# Nanobody design against a DUF4288 protein

The target was a DUF4288 domain-containing protein from Bacillaceae. Its site was mostly helical, with nonpolar side chains among a few charged ones.

Target sequence: MYNWLSIKVVANQRQDDQAAQDTYEFFHDILTEDHLVSDLSVEVSHEYYVVHYRQNGEEDSKKFPVELIEALLTSIENEPKYNHQ

Starting nanobody: QVQLQESGGGLVQAGGSLRLSCAASGTISNIIEMGWYRQAPGKEREFVATILWYGSTYYADSVKGRFTISRDNAKNTVYLQMNSLKPEDTAVYYCAVLLLDPDPPYEPEEYWGQGTQVTVSS

Predicted complex (target, then binder):
Amino acid sequence: MYNWLSIKVVANQRQDDQAAQDTYEFFHDILTEDHLVSDLSVEVSHEYYVVHYRQNGEEDSKKFPVELIEALLTSIENEPKYNHQ
Amino acid sequence: QVQLQESGGGLVQAGGSLRLSCAASGTISNIIEMGWYRQAPGKEREFVATILWYGSTYYADSVKGRFTISRDNAKNTVYLQMNSLKPEDTAVYYCAVLLLDPDPPYEPEEYWGQGTQVTVSS
């Protein structure tokens, strides 16, 4: 769940990063096909990302701190070597 | 605490190839990126190549098309395949790893190897 959400944030912000797009789809497929997760949705506040999902017939959710989830994107966007035009 | 060990450096003729390895050991948290930097005598350390945890790769202009970075996630090891080597590639090559601190405020932590010498003769 963490890897899927972390890359989702990167892939959404950096839509020209094909490796990020492919990795998002890879983890999404792992969740839905291998772990049988469905009804994925994400809501965000100032403090938390909350992922809602269904697995094994049960609805559940997981919370992740915003700073943790966005750390990868923040690191990339602060680094000149990753920001080619 | 993380320890980085580089290997694979040496002396090679211009046009030749070398493959560097860097193994990470110790208390390893979430790796953000692994990469290679180099420093020639009397010069500042410069960026060579990095690979992000999801596989995106980035290269300095001076090495594009000649160097390839890759990693083995199971071994926490990064590789630098250096082809078509030139005398100007002569430097000490350093492995670097950026880890995410598992505790708030989740700041990145940077770790460096001791370096491996690469010498390219004409």
């Amino acid at each position: 769940m963490y890897n899927w959400l972390s890359i989702k944030v990167v892939a959404n912000q950096r839509q020209d990063d094909q490796a990020a797009q492919d990795t998002y789809e890879f983890f999404h497929d792992i969740l839905t096909e291998d772990h049988l997760v469905s009804d994925l949705s994400v809501e965000v506040s100032h403090e938390y990302y909350v992922v809602h999902y269904r697995q094994n017939g049960e609805e559940d959710s997981k919370k992740f701190p915003v700073e943790l989830i966005e750390a990868l994107l923040t690191s990339i966007e602060n680094e000149p070597k990753y920001n080619h035009q | 605490q993380v320890q980085l060990q580089e290997s694979g450096g040496g002396l090679v003729q211009a046009g030749g190839s070398l493959r560097l390895s860097c193994a990470a050991s110790g208390t390893i948290s979430n790796i953000i990126e692994m990469g290679w930097y180099r420093q020639a005598p009397g010069k500042e350390r410069e960026f060579v190549a990095t690979i992000l945890w999801y596989g995106s790769t980035y290269y300095a202009d001076s090495v594009k098309g000649r160097f390839t970075i890759s990693r083995d996630n199971a071994k926490n090891t990064v590789y630098l395949q250096m082809n078509s080597l030139k005398p100007e590639d002569t430097a000490v090559y350093y492995c670097a790893v950026l880890l995410l601190d598992p505790d708030p405020p989740y700041e990145p932590e940077e770790y460096w190897g001791q370096g491996t010498q690469v010498t390219v003769s004409s």

All structures and binding outcomes here were computed predictions, and none was measured. Numbering ran sequentially along each chain, without an antibody scheme.

At the start, the binder's CDR2 lay against target residues including I7, L72, I76 and Y82. CDR1 and the framework met target K81, while CDR3 covered target P65, E67, L68 and A71.

## 1. W53L

Per the model, binding after W53L moved downward relative to the starting design. In CDR2, W53 had rested against target N3, I7, F27 and L72. Leucine apparently substituted poorly in this setting, but the mutant could not be placed reliably, so the cause stayed uncertain. W53 was retained.

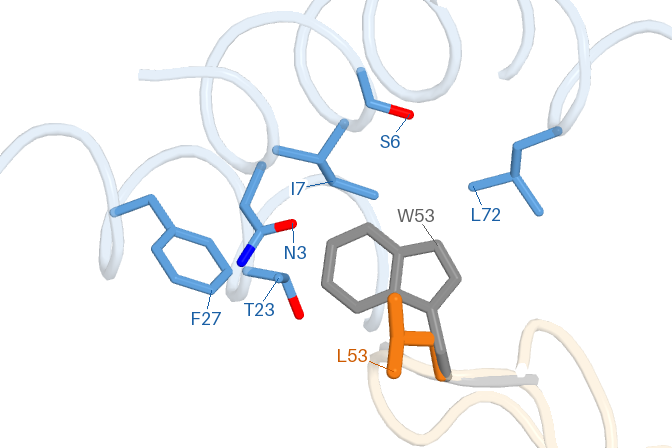
W53L laid onto the earlier pose, with the old side chain gray, the new one orange and target residues, including I7, F27 and L72, blue. Throughout, dashed lines are the polar contacts of just the one model drawn; only those that persist from model to model count as bonds in the text.

## 2. L52Y

In our computational screen, L52Y was predicted to weaken binding. This CDR2 leucine had nestled against target I76 and Y82, and the mutant had no dependable bound structure. A rigid aromatic ring may have been a poor match for a space suited to leucine. L52 stayed.

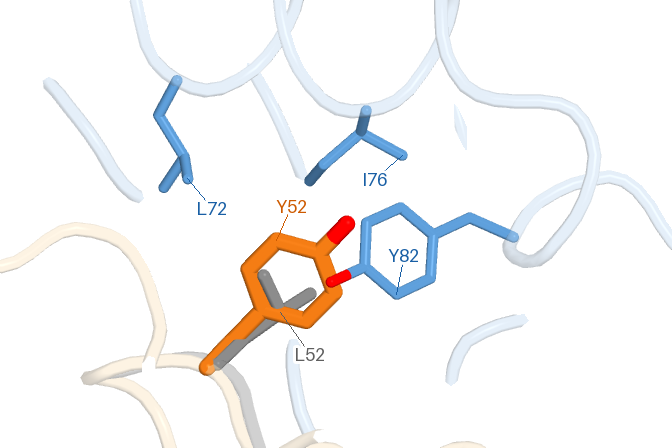
L52Y laid onto the earlier pose, beside target L72, I76 and Y82.

## 3. N30T

Carrying N30T, the nanobody was predicted to bind about as well as the starting design. N30 in CDR1 had only grazed target Y2, and threonine made no lasting contact, suggesting that neither small polar side chain contributed much. The replacement was not kept.

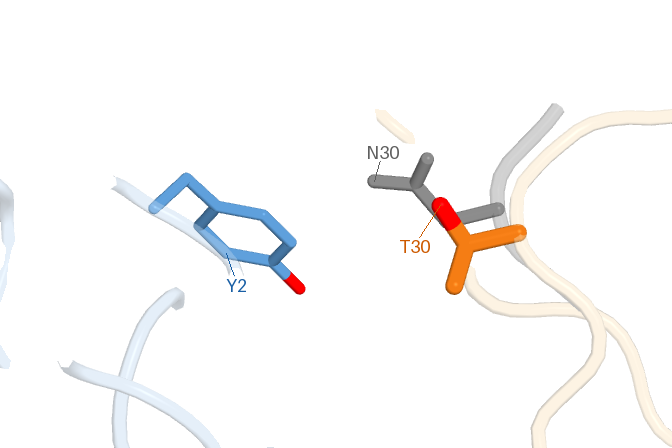
N30T near target Y2.

## 4. I32M, S56V and L100K

Introducing I32M, S56V and L100K was expected to lower binding. I32 in CDR1 had brushed target L72 and S75, S56 in CDR2 had skimmed target D17 and A19, and L100 in CDR3 had leaned on target A71. The mutant's placement was uncertain. A charge beside nonpolar target A71 may have been costly, but no replacement was tested alone, and all were dropped.

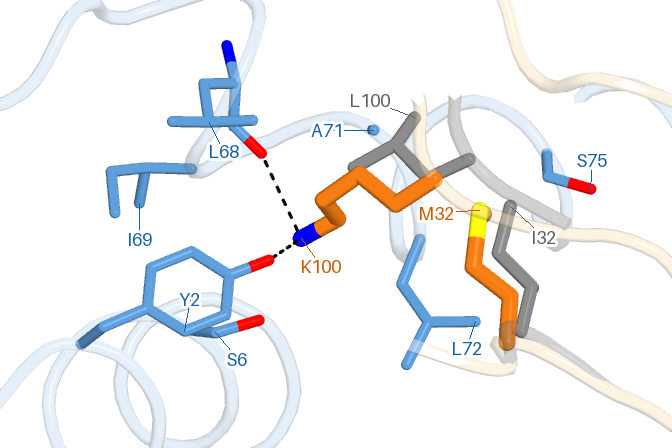
L100K and I32M with target residues including L68, A71, L72 and S75.

## 5. E33D

Modelled binding after E33D moved upward from the starting design. The shorter CDR1 acid kept the salt bridge to target K81 and the hydrogen bond to target Y82, though it stopped packing against that ring. Binder T50 lost its hydrogen bond to target Y82, W53 its contact with target I7, and Y106 its contact with target P65. These losses did not explain the gain. The mutant became the best design so far.

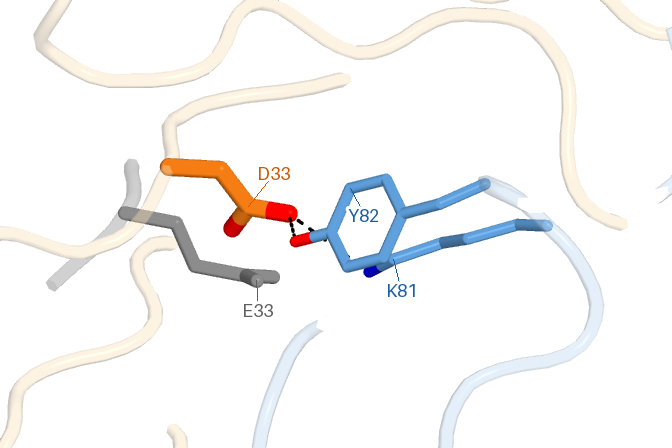
E33D beside target K81 and Y82.

## 6. W53I, L98K and L99R

Together, W53I, L98K and L99R were predicted to strengthen binding. W53 had by then touched target T23, F27 and L72, of which isoleucine kept only L72. In CDR3, L98 had grazed target Y82, whereas K98 formed a salt bridge with target E79. Position 99 made no persistent contact before or after.

Elsewhere, binder I32 settled against target S75 and T50 regained its hydrogen bond to target Y82. Binder D33 lost its salt bridge to target K81, and E110 came near the like-charged target E79. The new salt bridge plausibly helped, but no replacement could be credited alone. All three were carried forward.

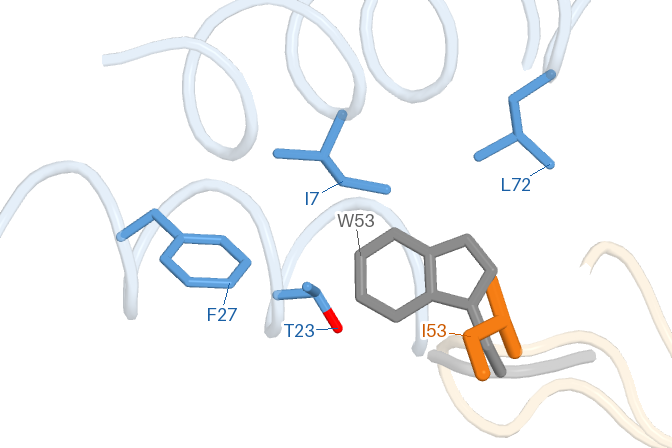
W53I with target I7, T23, F27 and L72.

## 7. S56L, Y58W and K98R

With S56L, Y58W and K98R, the nanobody was predicted to be a far weaker binder than the best design so far. S56 had hydrogen-bonded to target D17, Y58 in CDR2 had lain against target Y82, and K98 had paired with target E79. No trustworthy complex emerged. Leucine lacked serine's hydroxyl and all three added bulk, but their effects could not be separated. The mutant was discarded.

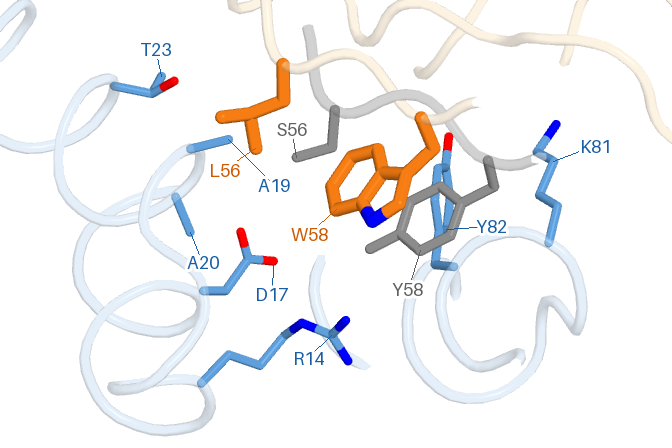
Y58W and S56L with target residues including R14, D17 and Y82.

## 8. Y106R

Introducing Y106R lowered predicted binding. The CDR3 tyrosine had covered target E67 and L68, while arginine found no stable partner despite the nearby acid. Binder Y58 gained a hydrogen bond to target R14 and P102 reached target L68, but these apparently did not make up for the ring's packing. Y106 stayed.

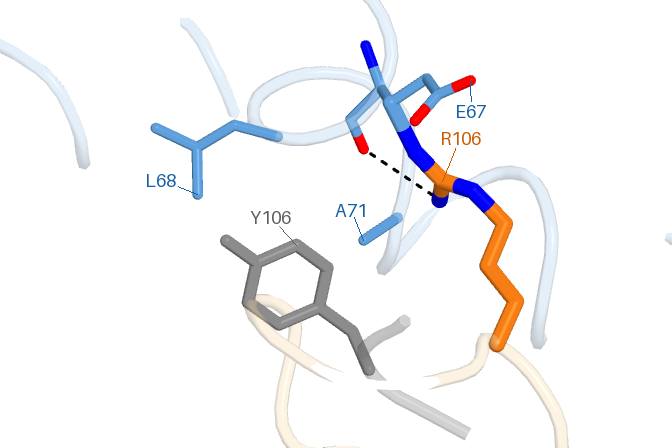
Y106R with the old binder laid onto the new pose, beside target E67, L68 and A71.

## 9. G55N

Per the model, binding after G55N fell below that of the best design so far. Both residues only brushed target A19, so the contacts offered no explanation. Glycine may have allowed a CDR2 backbone shape less favorable for asparagine, and it was retained.

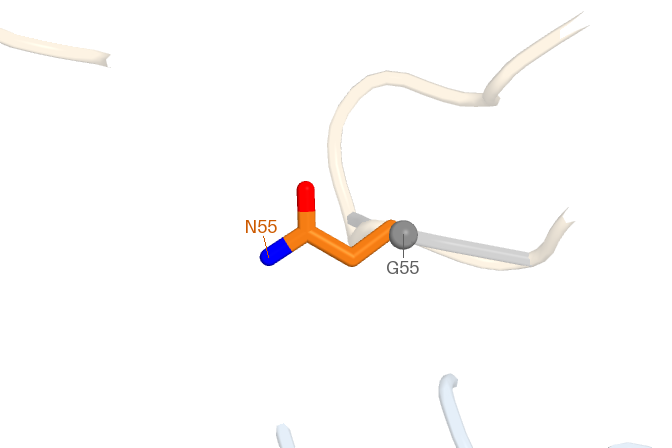
G55N, with no target residue close enough to be drawn.

## 10. Y54F

In our screen, Y54F was predicted to weaken binding greatly. Y54 in CDR2 had sat among target I7, V10, A19, A20, T23, L72 and I76, while also touching and hydrogen-bonding to target D17. The mutant could not be positioned with confidence. Since phenylalanine lacked only the hydroxyl, that hydrogen bond probably helped anchor the ring. Y54 was kept.

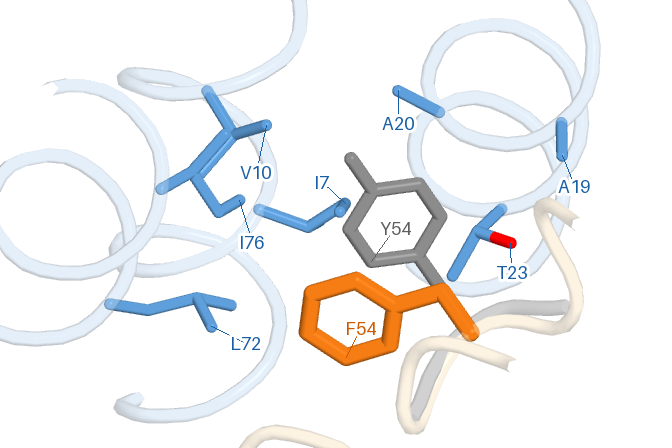
Y54F laid onto the earlier pose, among target residues including I7, V10, T23 and I76.

## 11. S56K, Y58F and Y106F

Carrying S56K, Y58F and Y106F, the binder was predicted to differ little from the best design so far. K56 exchanged serine's hydrogen bond to target D17 for packing and a salt bridge. F58 stayed against target Y82, and F106 kept target E67 and L68 while adding P65. Binder T50 lost contact with target K81, and E110 no longer lay near target E79.

Both tyrosine hydroxyls looked dispensable, although gains and losses could have cancelled. These replacements were not adopted.

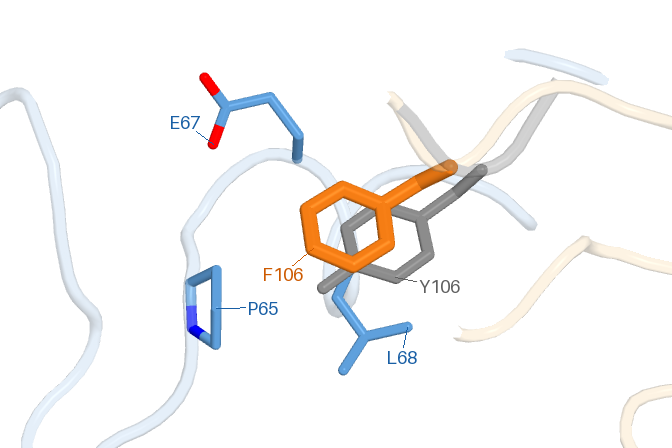
Y106F beside target P65, E67 and L68.

## 12. I32G, Y58I and P108T

Introducing I32G, Y58I and P108T was expected to lower binding sharply. I32 had pressed against target L72 and S75, and Y58 against target Y82, while P108 in CDR3 had just reached target S75. The bound arrangement was unresolved. Lost packing or a looser CDR3 could have contributed, with no single replacement isolated. None was kept.

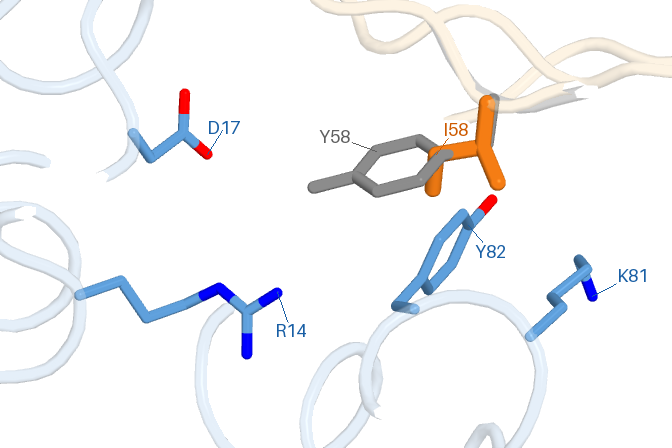
Y58I laid onto the earlier pose, with target R14, D17, K81 and Y82.

## 13. Y54R

Computed binding after Y54R dropped far below that of the best design so far. Arginine could in principle have paired with target D17, but no reliable complex was found. Its flexible, charged side chain probably suited the ring's nonpolar surroundings, including target I7, V10, L72 and I76, poorly. Tyrosine stayed.

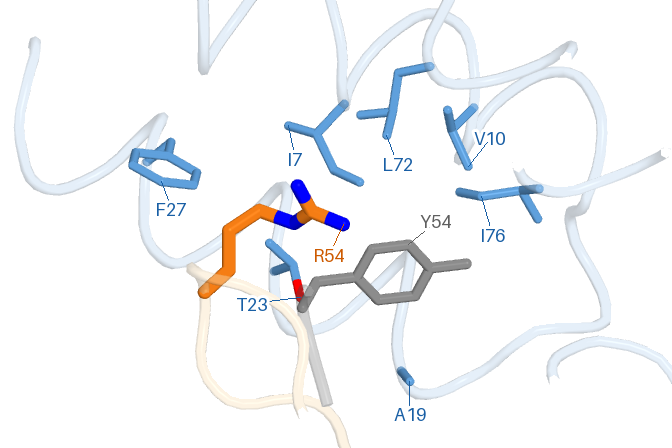
Y54R among target residues including I7, V10, L72 and I76.

## 14. L52M

In our computational screen, L52M was predicted to weaken binding severely. Leucine had fitted against target I76 and Y82, whereas the mutant had no convincing placement. Methionine was also nonpolar and of similar size, so this result and L52Y suggested that leucine's branched shape mattered. L52 was retained.

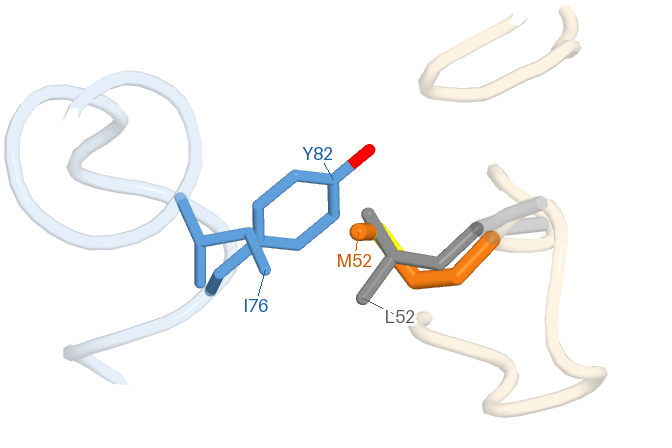
L52M beside target I76 and Y82.

## 15. Y54V

Carrying Y54V, the nanobody was modelled as a weaker binder than the best design so far. Valine still touched target I7, V10 and A20 and made a backbone hydrogen bond to target T23, but lost the bond to target D17 and the reach to target L72 and I76. Binder Y58 gained a hydrogen bond to target R14, and E110 left the vicinity of target E79.

The loss again pointed to tyrosine's combination of ring and hydroxyl, though the contacts did not explain why valine cost less than phenylalanine. The mutant was dropped.

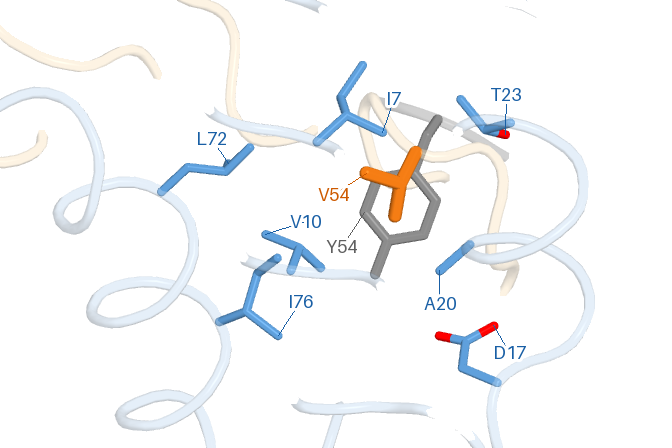
Y54V with target residues including I7, V10, D17, A20 and T23.

## 16. S56N

Introducing S56N was expected to reduce binding greatly. Serine had hydrogen-bonded to target D17, and the mutant's position on the target was unclear. Size alone was an unlikely cause, since lysine had been tolerated alongside other replacements in mutant 11. The amide may have had unsuitable geometry for that acid. S56 stayed.

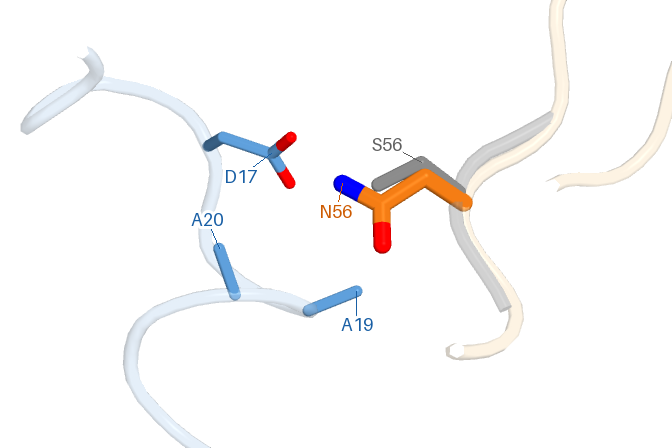
S56N laid onto the earlier pose, near target D17, A19 and A20.

## 17. L100F

Per the model, binding after L100F rose above that of the best design so far. Leucine had contacted target A71, and phenylalanine kept that contact while extending to target L68. The broader ring probably covered this nonpolar helical surface better. Binder E110 also ceased to lie near target E79, though that had happened in mutants 11 and 15 without a net gain. L100F was carried forward.

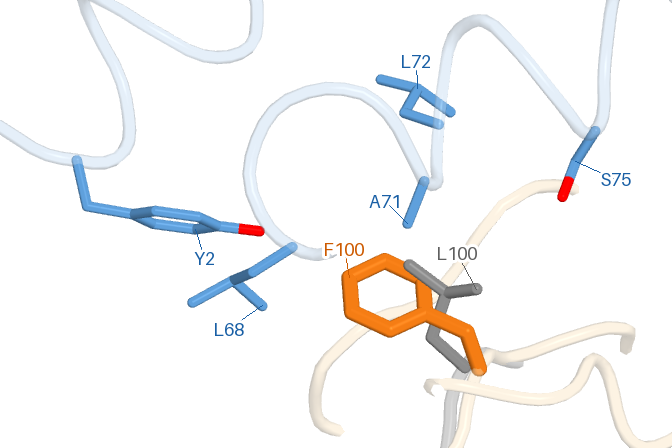
L100F with target residues including L68, A71 and L72.

## 18. E110K

In our screen, E110K was predicted to leave binding essentially unchanged. Neither residue at this CDR3 position held a lasting target contact, although binder Y58 gained a hydrogen bond to target R14. The charge here seemed to matter little, and the replacement was not kept.

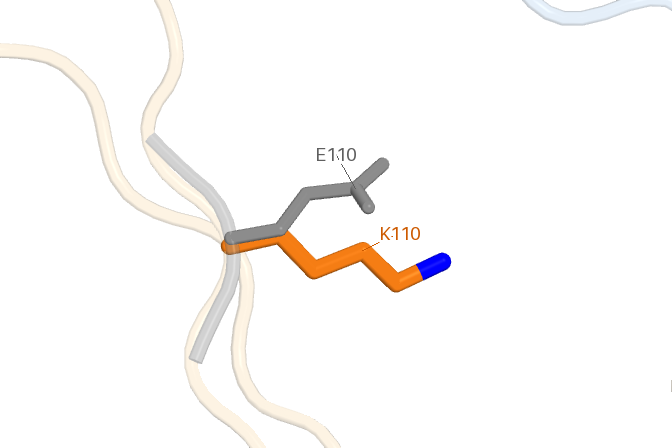
E110K, with no target residue near enough to be drawn.

## The final design

Mutant 17 was the best overall. It carried E33D, W53I, L98K, L99R and L100F, had a confidently modelled interface, and was predicted to bind far better than the starting design.

Final sequence: QVQLQESGGGLVQAGGSLRLSCAASGTISNIIDMGWYRQAPGKEREFVATILIYGSTYYADSVKGRFTISRDNAKNTVYLQMNSLKPEDTAVYYCAVKRFDPDPPYEPEEYWGQGTQVTVSS

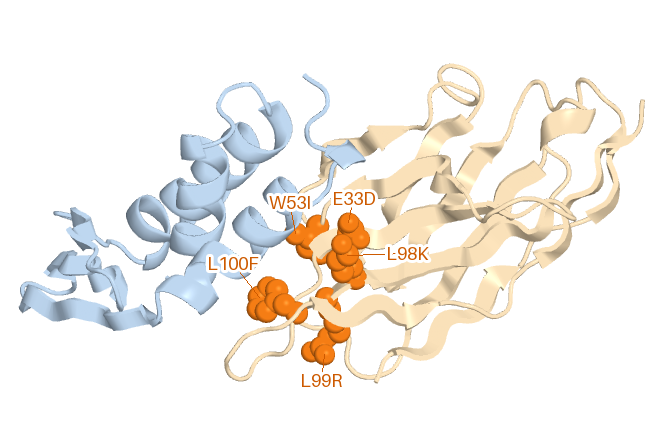
The final complex, with the target pale blue, the binder pale orange and side chains that differ from the start as orange spheres.

## What this target wanted from a binder

The predictions favored a closely fitted CDR2, with tyrosine at 54 to fill a largely nonpolar site and hydrogen-bond to target D17, leucine at 52 against target I76 and Y82, and glycine at 55. Position 56 suited a partner for target D17, either serine or possibly lysine, and 58 appeared to suit a tyrosine or phenylalanine ring against target Y82.

Around target K81 and Y82, the favored design used binder D33, Y37, F47 and T50 for hydrogen bonds and packing, with aspartate preferred to glutamate at 33. Binder I32 and I53 met target L72, and K98 paired with target E79, though none was tested alone. In CDR3, the predictions favored aromatic rings at 100 and 106, over target E67, L68 and A71.

They argued against the replacements tried at binder positions 52, 54 and 55, even conservative ones, and against leucine at 53, asparagine at 56 and arginine at 106. The changes at peripheral positions 30 and 110 offered no predicted gain.